The starting design is a nanobody of 113 residues, modelled with its CDR loops and one framework face against a nuclear transport factor 2 family protein from Hydrogenophaga sp. All structures and outcomes here are computed predictions, and none has been checked by experiment.

Starting design: QVQLQESGGGLVQAGGSLRLSCAASGNTFLTKNMGWYRQAPGKEREFVAAIISSGYTIYADSVKGRFTISRDNAKNTVYLQMNSLKPEDTAVYYCASLDTLYWGQGTQVTVSS

Target: MDTLLQAEQLRADCLIRRDLEALRDMLCDDLFYIHATGIRHNKSQLLSFLENGPQFLTVGVTDPVSCLSGEYGVVTGGLQMSILRRGEAMPSLVSSWMSQIWIRSAESTCGWRLKVFQSTRQVFQDA

Here is the predicted structure of the unmutated complex.
């Protein structure tokens, strides 16, 4: 898995499968993660939240753009998710814009570790 | 517009089994991420089961171990095998795309005690 966009796809798949060991491997120890709700998590907080939190049914990335510079990779794009939150009968559709900073890591199975993730709910303007 | 056709519902005694089918009609194809939902009278529609493109399956806690979702790509069909049925499973069952939440017309399942 040599491309940055493949690392992002693996992250999405791991969210759906709730594969916390794989997620732990692809996250920087100093992770800065901002959910679309505005809640901020570090690495241990995010993993604990995912362990007992929502079930991601689908995670789709739209129009992704990647930019590589030395050890850093930047991914931007749309993020479309269907999420079944704990205690809710129906999933929510969540559309957001996201930006991510990844660091190259020879020790990571996918060759990258996520350092910064931030997403913001999409707002659609009327014409 | 995706058109989905559910079938296989009916009346069954508690403890019995039914298999629901969901097929796309016309020139419509099932999406890679499909699921089943249900709505009992006077209640909100609720998630039952999902199958995603990798073949990974997800179940609501209320049906784990009793229901099995599967798909046959050659037949463009998704199935819900329902075993050990309870009166609480009585509902209209809907097949849906998980990405858009577009629904079929539903099939009635009635479980008598």
């Amino acid at each position: 898995m040599d491309t940055l966009l493949q690392a992002e796809q693996l992250r999405a798949d791991c969210l759906i499968r709730r594969d916390l060991e794989a997620l732990r491997d692809m996250l920087c120890d100093d992770l800065f993660y901002i959910h679309a709700t505005g809640i901020r998590h570090n690495k241990s907080q995010l993993l604990s939240f995912l362990e007992n939190g929502p079930q991601f049914l689908t995670v789709g990335v739209t129009d992704p753009v990647s930019c590589l510079s030395g050890e850093y990779g930047v991914v931007t794009g749309g993020l479309q998710m269907s999420i079944l939150r704990r205690g809710e009968a129906m999933p929510s559709l969540v559309s957001s814009w996201m930006s991510q900073i990844w660091i190259r890591s020879a020790e990571s199975t996918c060759g990258w570790r996520l350092k910064v993730f931030q997403s913001t709910r999409q707002v659609f303007q009327d014409a | 517009q995706v058109q989905l056709q559910e079938s296989g519902g009916g009346l069954v005694q508690a403890g019995g089994s039914l298999r629901l089918s969901c097929a796309a009609s016309g020139n419509t194809f099932l999406t890679k991420n499909m699921g089943w939902y249900r709505q009992a009278p006077g209640k909100e529609r609720e998630f039952v089961a999902a199958i995603i493109s990798s073949g990974y399956t997800i179940y609501a806690d209320s049906v784990k171990g009793r229901f099995t979702i599967s798909r046959d790509n050659a037949k463009n069909t998704v199935y819900l095998q329902m075993n050990s049925l309870k009166p609480e499973d009585t509902a209209v069952y809907y097949c849906a795309s998980l990405d858009t939440l577009y629904w079929g017309q539903g099939t009635q399942v009635t479980v008598s005690s």

Numbering runs sequentially along each chain and follows no antibody scheme. In CDR2, binder Ile52 and Tyr56 lie against Ile16 of a target helix, Tyr56 also meets target Arg17, and Ile58 rests on target strand residues Gln55 and Leu57. Binder Asn33 in CDR1 and Leu98 and Asp99 in CDR3 gather around target Thr58, while binder Leu101 touches target Leu93. The framework covers a target loop containing Ala89, Met90 and Pro91. Each round edits the parent, meaning the best design so far.

Is Ile58Leu tolerated without loss of affinity? No, predicted affinity falls sharply. Binder Ile58 sits against target Gln55 and Leu57, and with leucine the nanobody cannot be placed reliably. The two side chains share their size and hydrophobicity, so this site probably depends on shape as well.

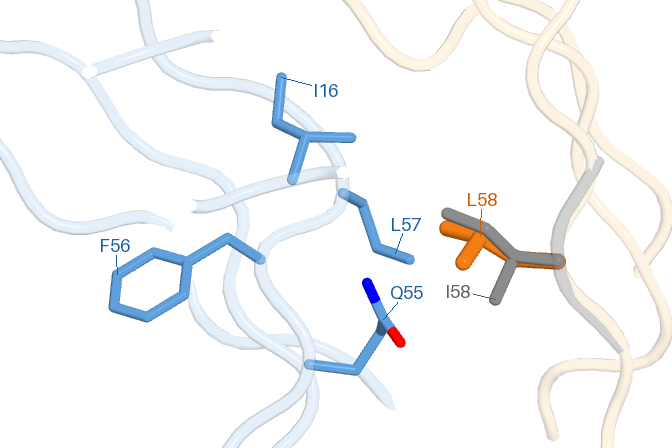
Ile58Leu is overlaid on the parent's pose near target Gln55 and Leu57, with the old side chain gray, the new one orange and target residues blue. Each close-up shows one of several predicted models, with close polar atoms joined by dashes; the text goes by what most predictions agree on, which may be fewer bonds.

Relative to the parent, would Ile52Leu/Ile58Val be expected to raise or lower binding? Lower it, most likely, and by a lot. The parent's isoleucines cover target Ile16, Gln55 and Leu57, whereas the variant finds no dependable pose. Valine may be too short to reach the strand, but this round cannot separate the two edits.

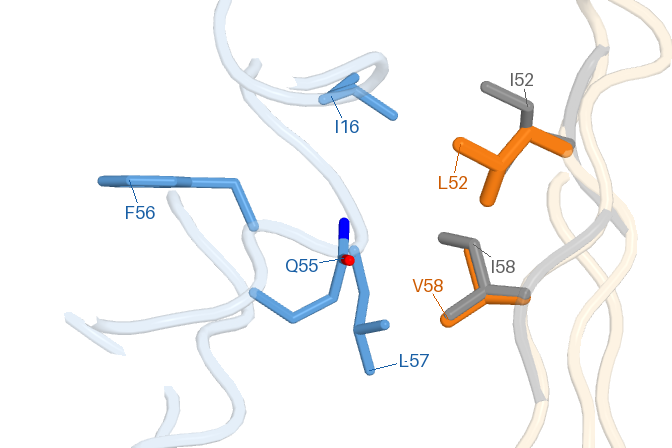
Ile52Leu/Ile58Val is overlaid on the parent's pose beside target Ile16, Gln55 and Leu57.

How does Tyr56Leu/Thr100Gly affect binding? Very unfavourably, according to the prediction. Binder Tyr56 leans on target Ile16 and Arg17, while Thr100 only grazes target Leu93. The variant's placement is uncertain. Losing the aromatic ring could be responsible, as could the flexibility that glycine adds to CDR3.

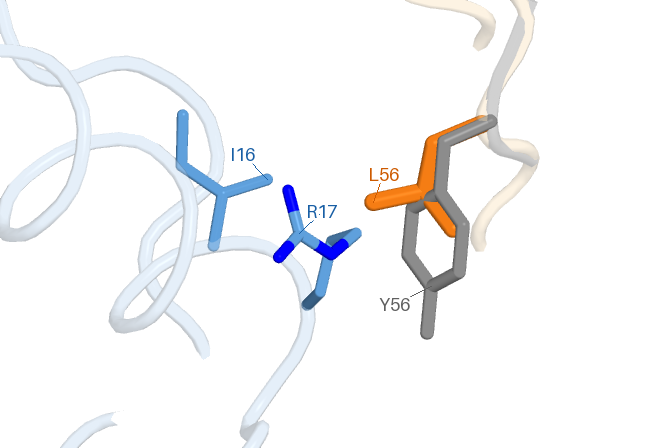
Tyr56Leu is laid onto the parent's pose next to target Ile16 and Arg17.

Can the parent take Ile58Tyr without losing affinity? No, the computed loss is large. No convincing arrangement replaces the isoleucine's contacts with target Gln55 and Leu57. A bulky ring fares poorly just as leucine does, which suggests a close fit to isoleucine itself.

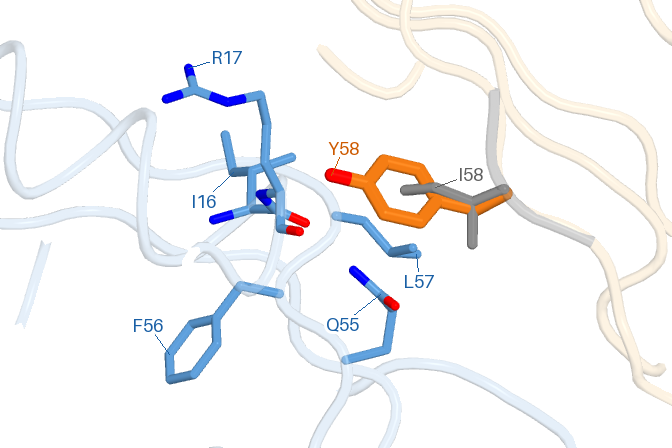
Ile58Tyr is laid onto the parent's pose among target Ile16, Arg17, Gln55 and Leu57.

Would Ile52Leu/Tyr56Glu strengthen or weaken binding? It is expected to weaken it greatly. Glutamate could in principle pair with target Arg17, but no reliable pose emerges to support that. It also puts charge where the tyrosine covered hydrophobic target Ile16, a plausible cost, although Ile52Leu may contribute.

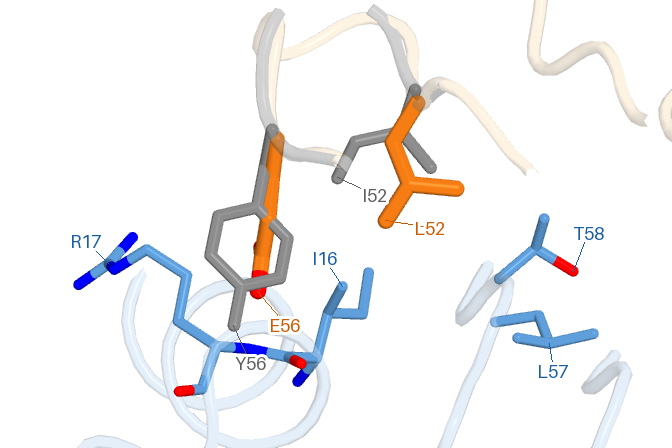
Ile52Leu/Tyr56Glu is overlaid on the parent's pose near target Ile16, Arg17, Leu57 and Thr58.

What does Asp99Glu do to binding? The effect is strongly favourable: predicted binding improves by a wide margin. Binder Asp99 forms a hydrogen bond with target Thr58, and Glu99 instead lies against that residue. The extra methylene keeps the charge while adding reach, which may let the side chain settle more comfortably, though so modest a contact change hardly explains the size of the gain. Asp99Glu is carried forward into the new parent.

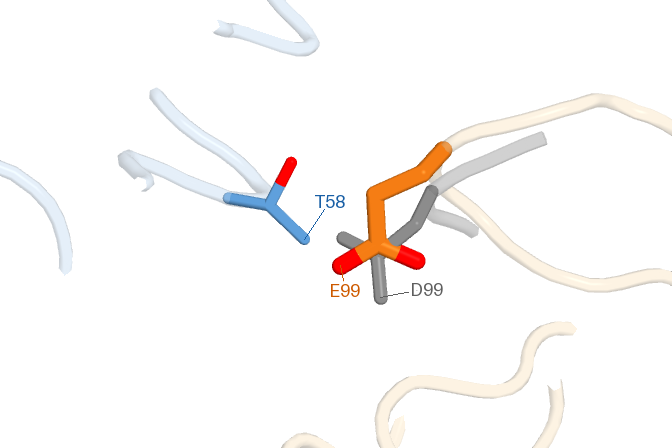
Asp99Glu is shown beside target Thr58.

Is Asn33Ser tolerated with affinity intact? No, predicted affinity drops. Binder Asn33 rests against target Thr58, which the shorter serine scarcely reaches. Serine is still polar, so the likely cost is the lost contact. The parent keeps asparagine.

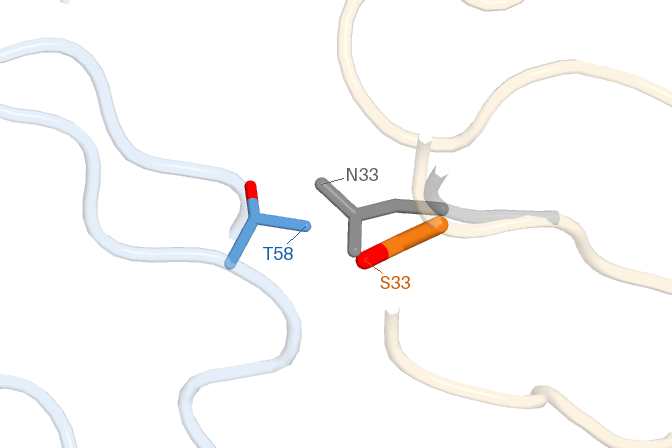
Asn33Ser is shown with target Thr58.

Should Ile52Leu/Tyr56Leu raise or lower binding relative to the parent? Lower it steeply, by the prediction. Both original residues touch target Ile16, with Tyr56 extending to target Arg17, and the variant has no well-defined position. Both replacements are hydrophobic, so greasiness alone seems insufficient against this helix.

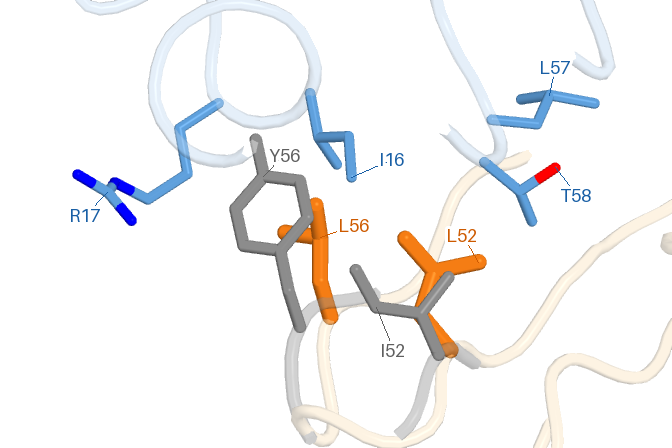
Ile52Leu/Tyr56Leu appears with target Ile16, Arg17, Leu57 and Thr58.

What is the effect of Ile52Leu alone? Neutral: modelled binding is about the same. Leucine touches target Ile16 just as isoleucine does. This suggests that its partner edits caused the earlier losses, most directly Tyr56Leu, which was paired with it on this same parent. The parent stays as it is, with Ile52.

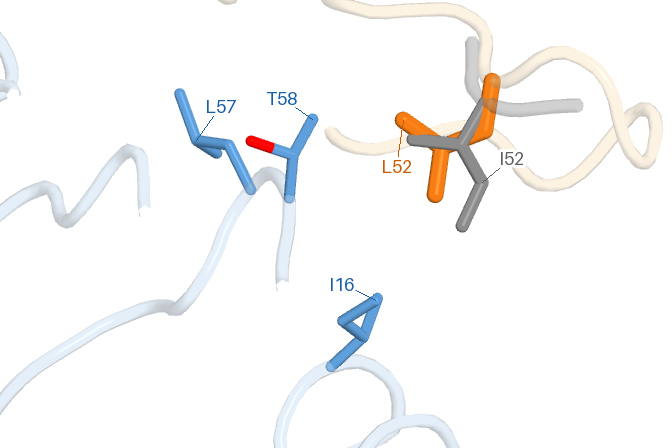
Ile52Leu appears near target Ile16, Leu57 and Thr58.

Does the parent accept Ile52Met at no cost in affinity? No, computed affinity declines. Methionine keeps the contact with target Ile16 and also reaches target Leu57. Elsewhere, binder Asn33 gains a hydrogen bond to the backbone of Leu57, and binder Leu101 meets target Pro91. These added contacts do not explain the decline, though holding a flexible methionine in place may carry a cost.

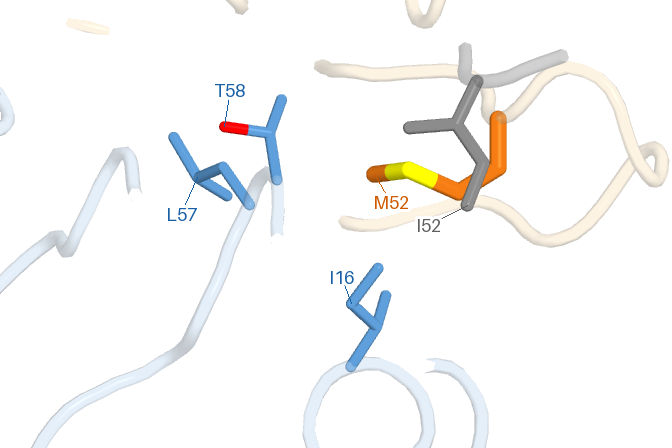
Ile52Met is drawn with target Ile16, Leu57 and Thr58.

Would Tyr56Leu by itself move binding up or down? Down, and the predicted fall is large. Without the ring against target Ile16 and Arg17, the complex is no longer modelled with confidence. This isolates the tyrosine's importance. Its broad, flat face probably spans the isoleucine and the long arginine side chain in a way leucine cannot.

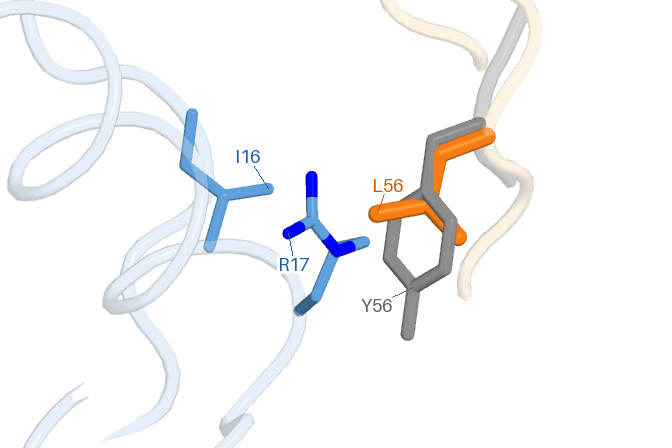
Tyr56Leu is drawn with target Ile16 and Arg17.

How does binding respond to Ile52Leu/Glu99Met? Unfavourably: predicted binding suffers badly. The parent touches target Ile16 and Thr58 through these positions, but the variant has no trustworthy pose. Since Ile52Leu alone is neutral, suspicion falls on Glu99Met or the combination. Methionine offers similar length without charge, so the carboxylate may matter.

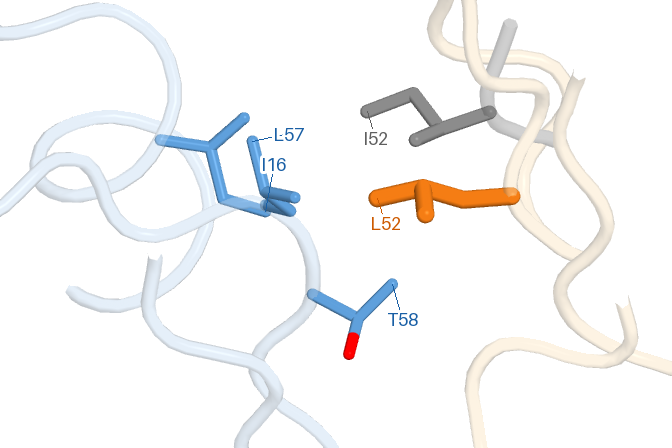
The Ile52Leu edit is shown by target Ile16, Leu57 and Thr58.

Is affinity preserved with Ile58Leu/Leu101Trp? No, a heavy loss is predicted. The edits alter the side chains facing target Gln55, Leu57 and Leu93, and the nanobody's placement becomes unclear. Ile58Leu was already damaging in the starting design, so little can be concluded about tryptophan at binder position 101.

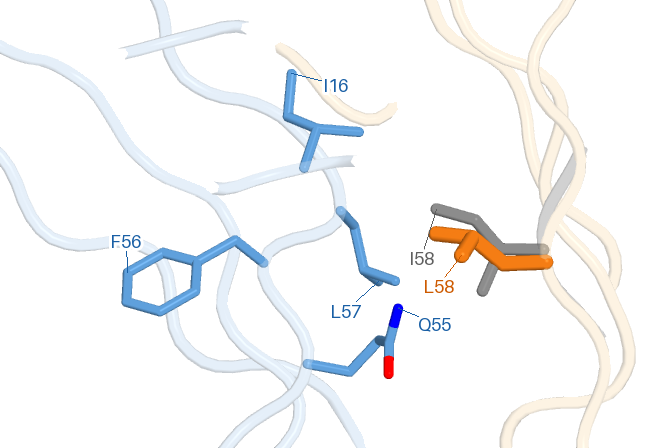
The Ile58Leu edit is shown by target Ile16, Gln55, Phe56 and Leu57.

Relative to the parent, would Met34Ile/Ile52Leu be expected to raise or lower binding? Raise it, most likely. Binder Leu52 keeps the contact with target Ile16, while position 34 makes no lasting target contact before or after. Because Ile52Leu alone is neutral, the gain appears to need Met34Ile, either by itself or together with Leu52. The contacts do not explain it, but this position usually points into a nanobody's core and could influence how CDR1 sits. Both edits are carried forward.

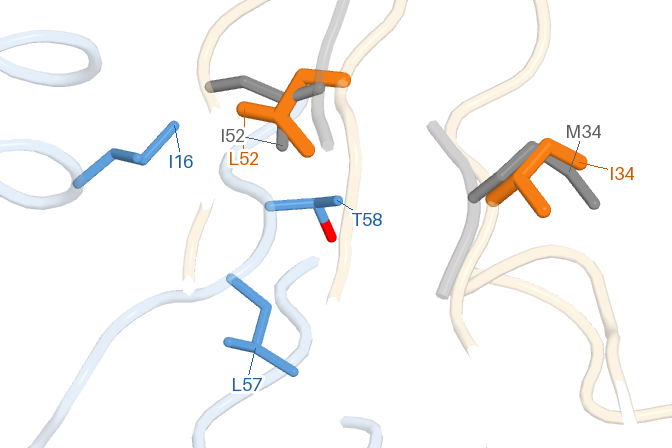
Met34Ile/Ile52Leu is shown with target Ile16, Leu57 and Thr58.

What effect does Asn33Val/Leu98Ser have? A very unfavourable one on computed binding. In this parent, binder Asn33 touches target Thr58, and Leu98 covers target Leu57 and Thr58. The variant cannot be positioned reliably. Serine gives up hydrophobic surface and valine removes a polar amide, so either or both could undermine the fit against this strand.

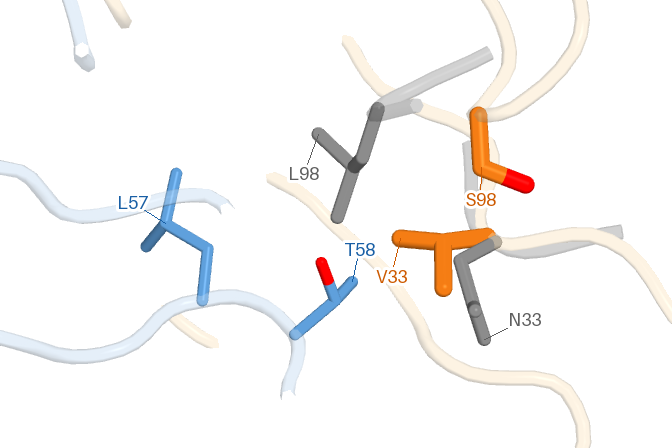
Asn33Val/Leu98Ser is overlaid on the parent's pose beside target Leu57 and Thr58.

Is Asn33Asp tolerated without loss of affinity? No, modelled affinity is far lower. Aspartate still touches target Thr58, but binder Leu101 loses its contact with target Leu93. Aspartate and asparagine are nearly the same shape, which points to the new negative charge. It may be costly to bury, or may repel binder Glu99 and disturb CDR3.

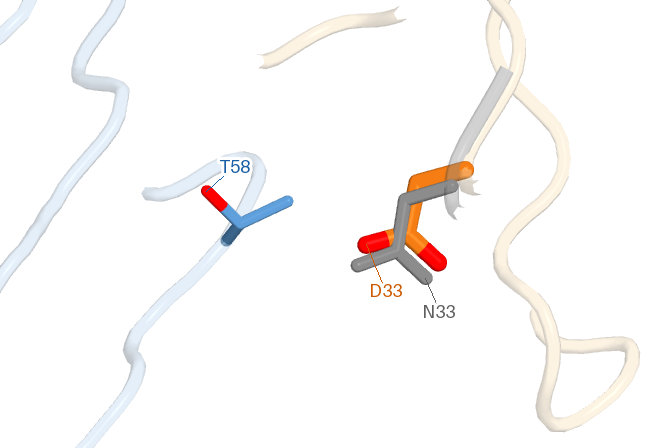
Asn33Asp is drawn next to target Thr58.

Would Tyr56Ile/Leu101Lys increase or decrease binding? A large decrease is expected. Binder Ile56 still meets target Ile16 and Arg17, and Lys101 still meets target Leu93, so the contacts alone do not account for it. Isoleucine lacks the ring's breadth and lysine brings charge to a hydrophobic neighbour, but their shares of the loss are unknown.

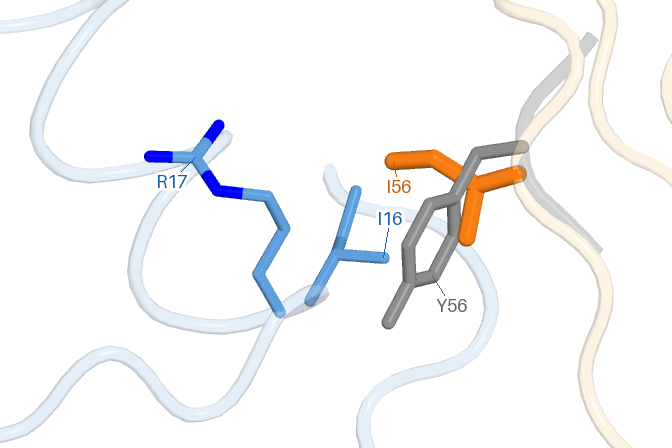
The Tyr56Ile edit appears beside target Ile16 and Arg17.

How is the effect of Tyr56Asn best described? As strongly unfavourable for predicted binding. The tyrosine's contacts with target Ile16 and Arg17 give way to an unresolved pose. A small polar side chain fails to substitute, as an aliphatic one does, supporting the inference that this site needs a broad ring.

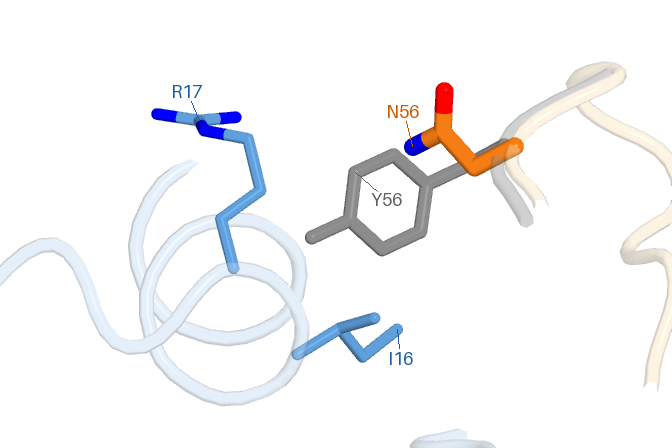
Tyr56Asn appears beside target Ile16 and Arg17.

The best design overall is Met34Ile/Ile52Leu/Asp99Glu. It is predicted to bind far better than the start, and its interface is modelled with moderate confidence.

Final design: QVQLQESGGGLVQAGGSLRLSCAASGNTFLTKNIGWYRQAPGKEREFVAAILSSGYTIYADSVKGRFTISRDNAKNTVYLQMNSLKPEDTAVYYCASLETLYWGQGTQVTVSS

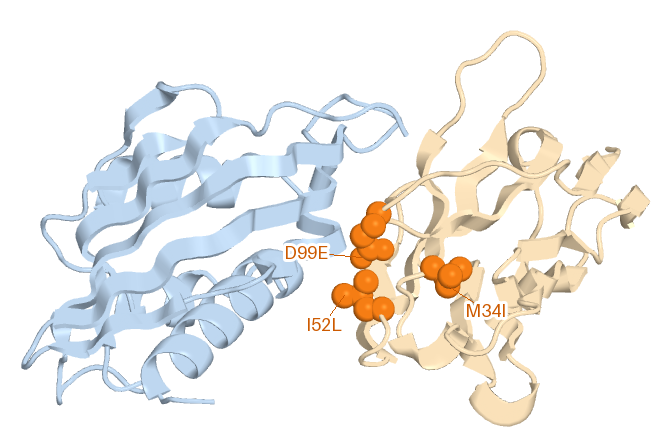
The whole final complex shows the target in pale blue and the binder in pale orange, with the Met34Ile, Ile52Leu and Asp99Glu side chains as orange spheres.

Against this target, the predictions favour a closely fitted CDR2. Binder position 56 does best with tyrosine across target Ile16 and Arg17, and position 58 with isoleucine on target Gln55 and Leu57. Position 52 accepts isoleucine or leucine. Around target Thr58, they favour neutral asparagine at binder position 33. They also favour glutamate at 99 and isoleucine at 34 alongside Leu52, although neither Glu99 nor Ile34 holds a steady target contact in the final model.

The favoured design retains hydrophobic Leu98 against target Leu57 and Thr58, and Leu101 against target Leu93, though neither binder leucine is edited alone. Its framework contacts go untested: binder Tyr37, Glu44, Arg45, Glu46 and Trp103 cover the target loop from Ala89 to Pro91, and binder Phe47 lies on target Leu57 and Leu84 while forming a backbone hydrogen bond with Ala89. The predictions argue against removing the ring at binder position 56, reshaping 58, placing methionine at 52, shortening 33 or making it acidic, and probably removing the charge at 99.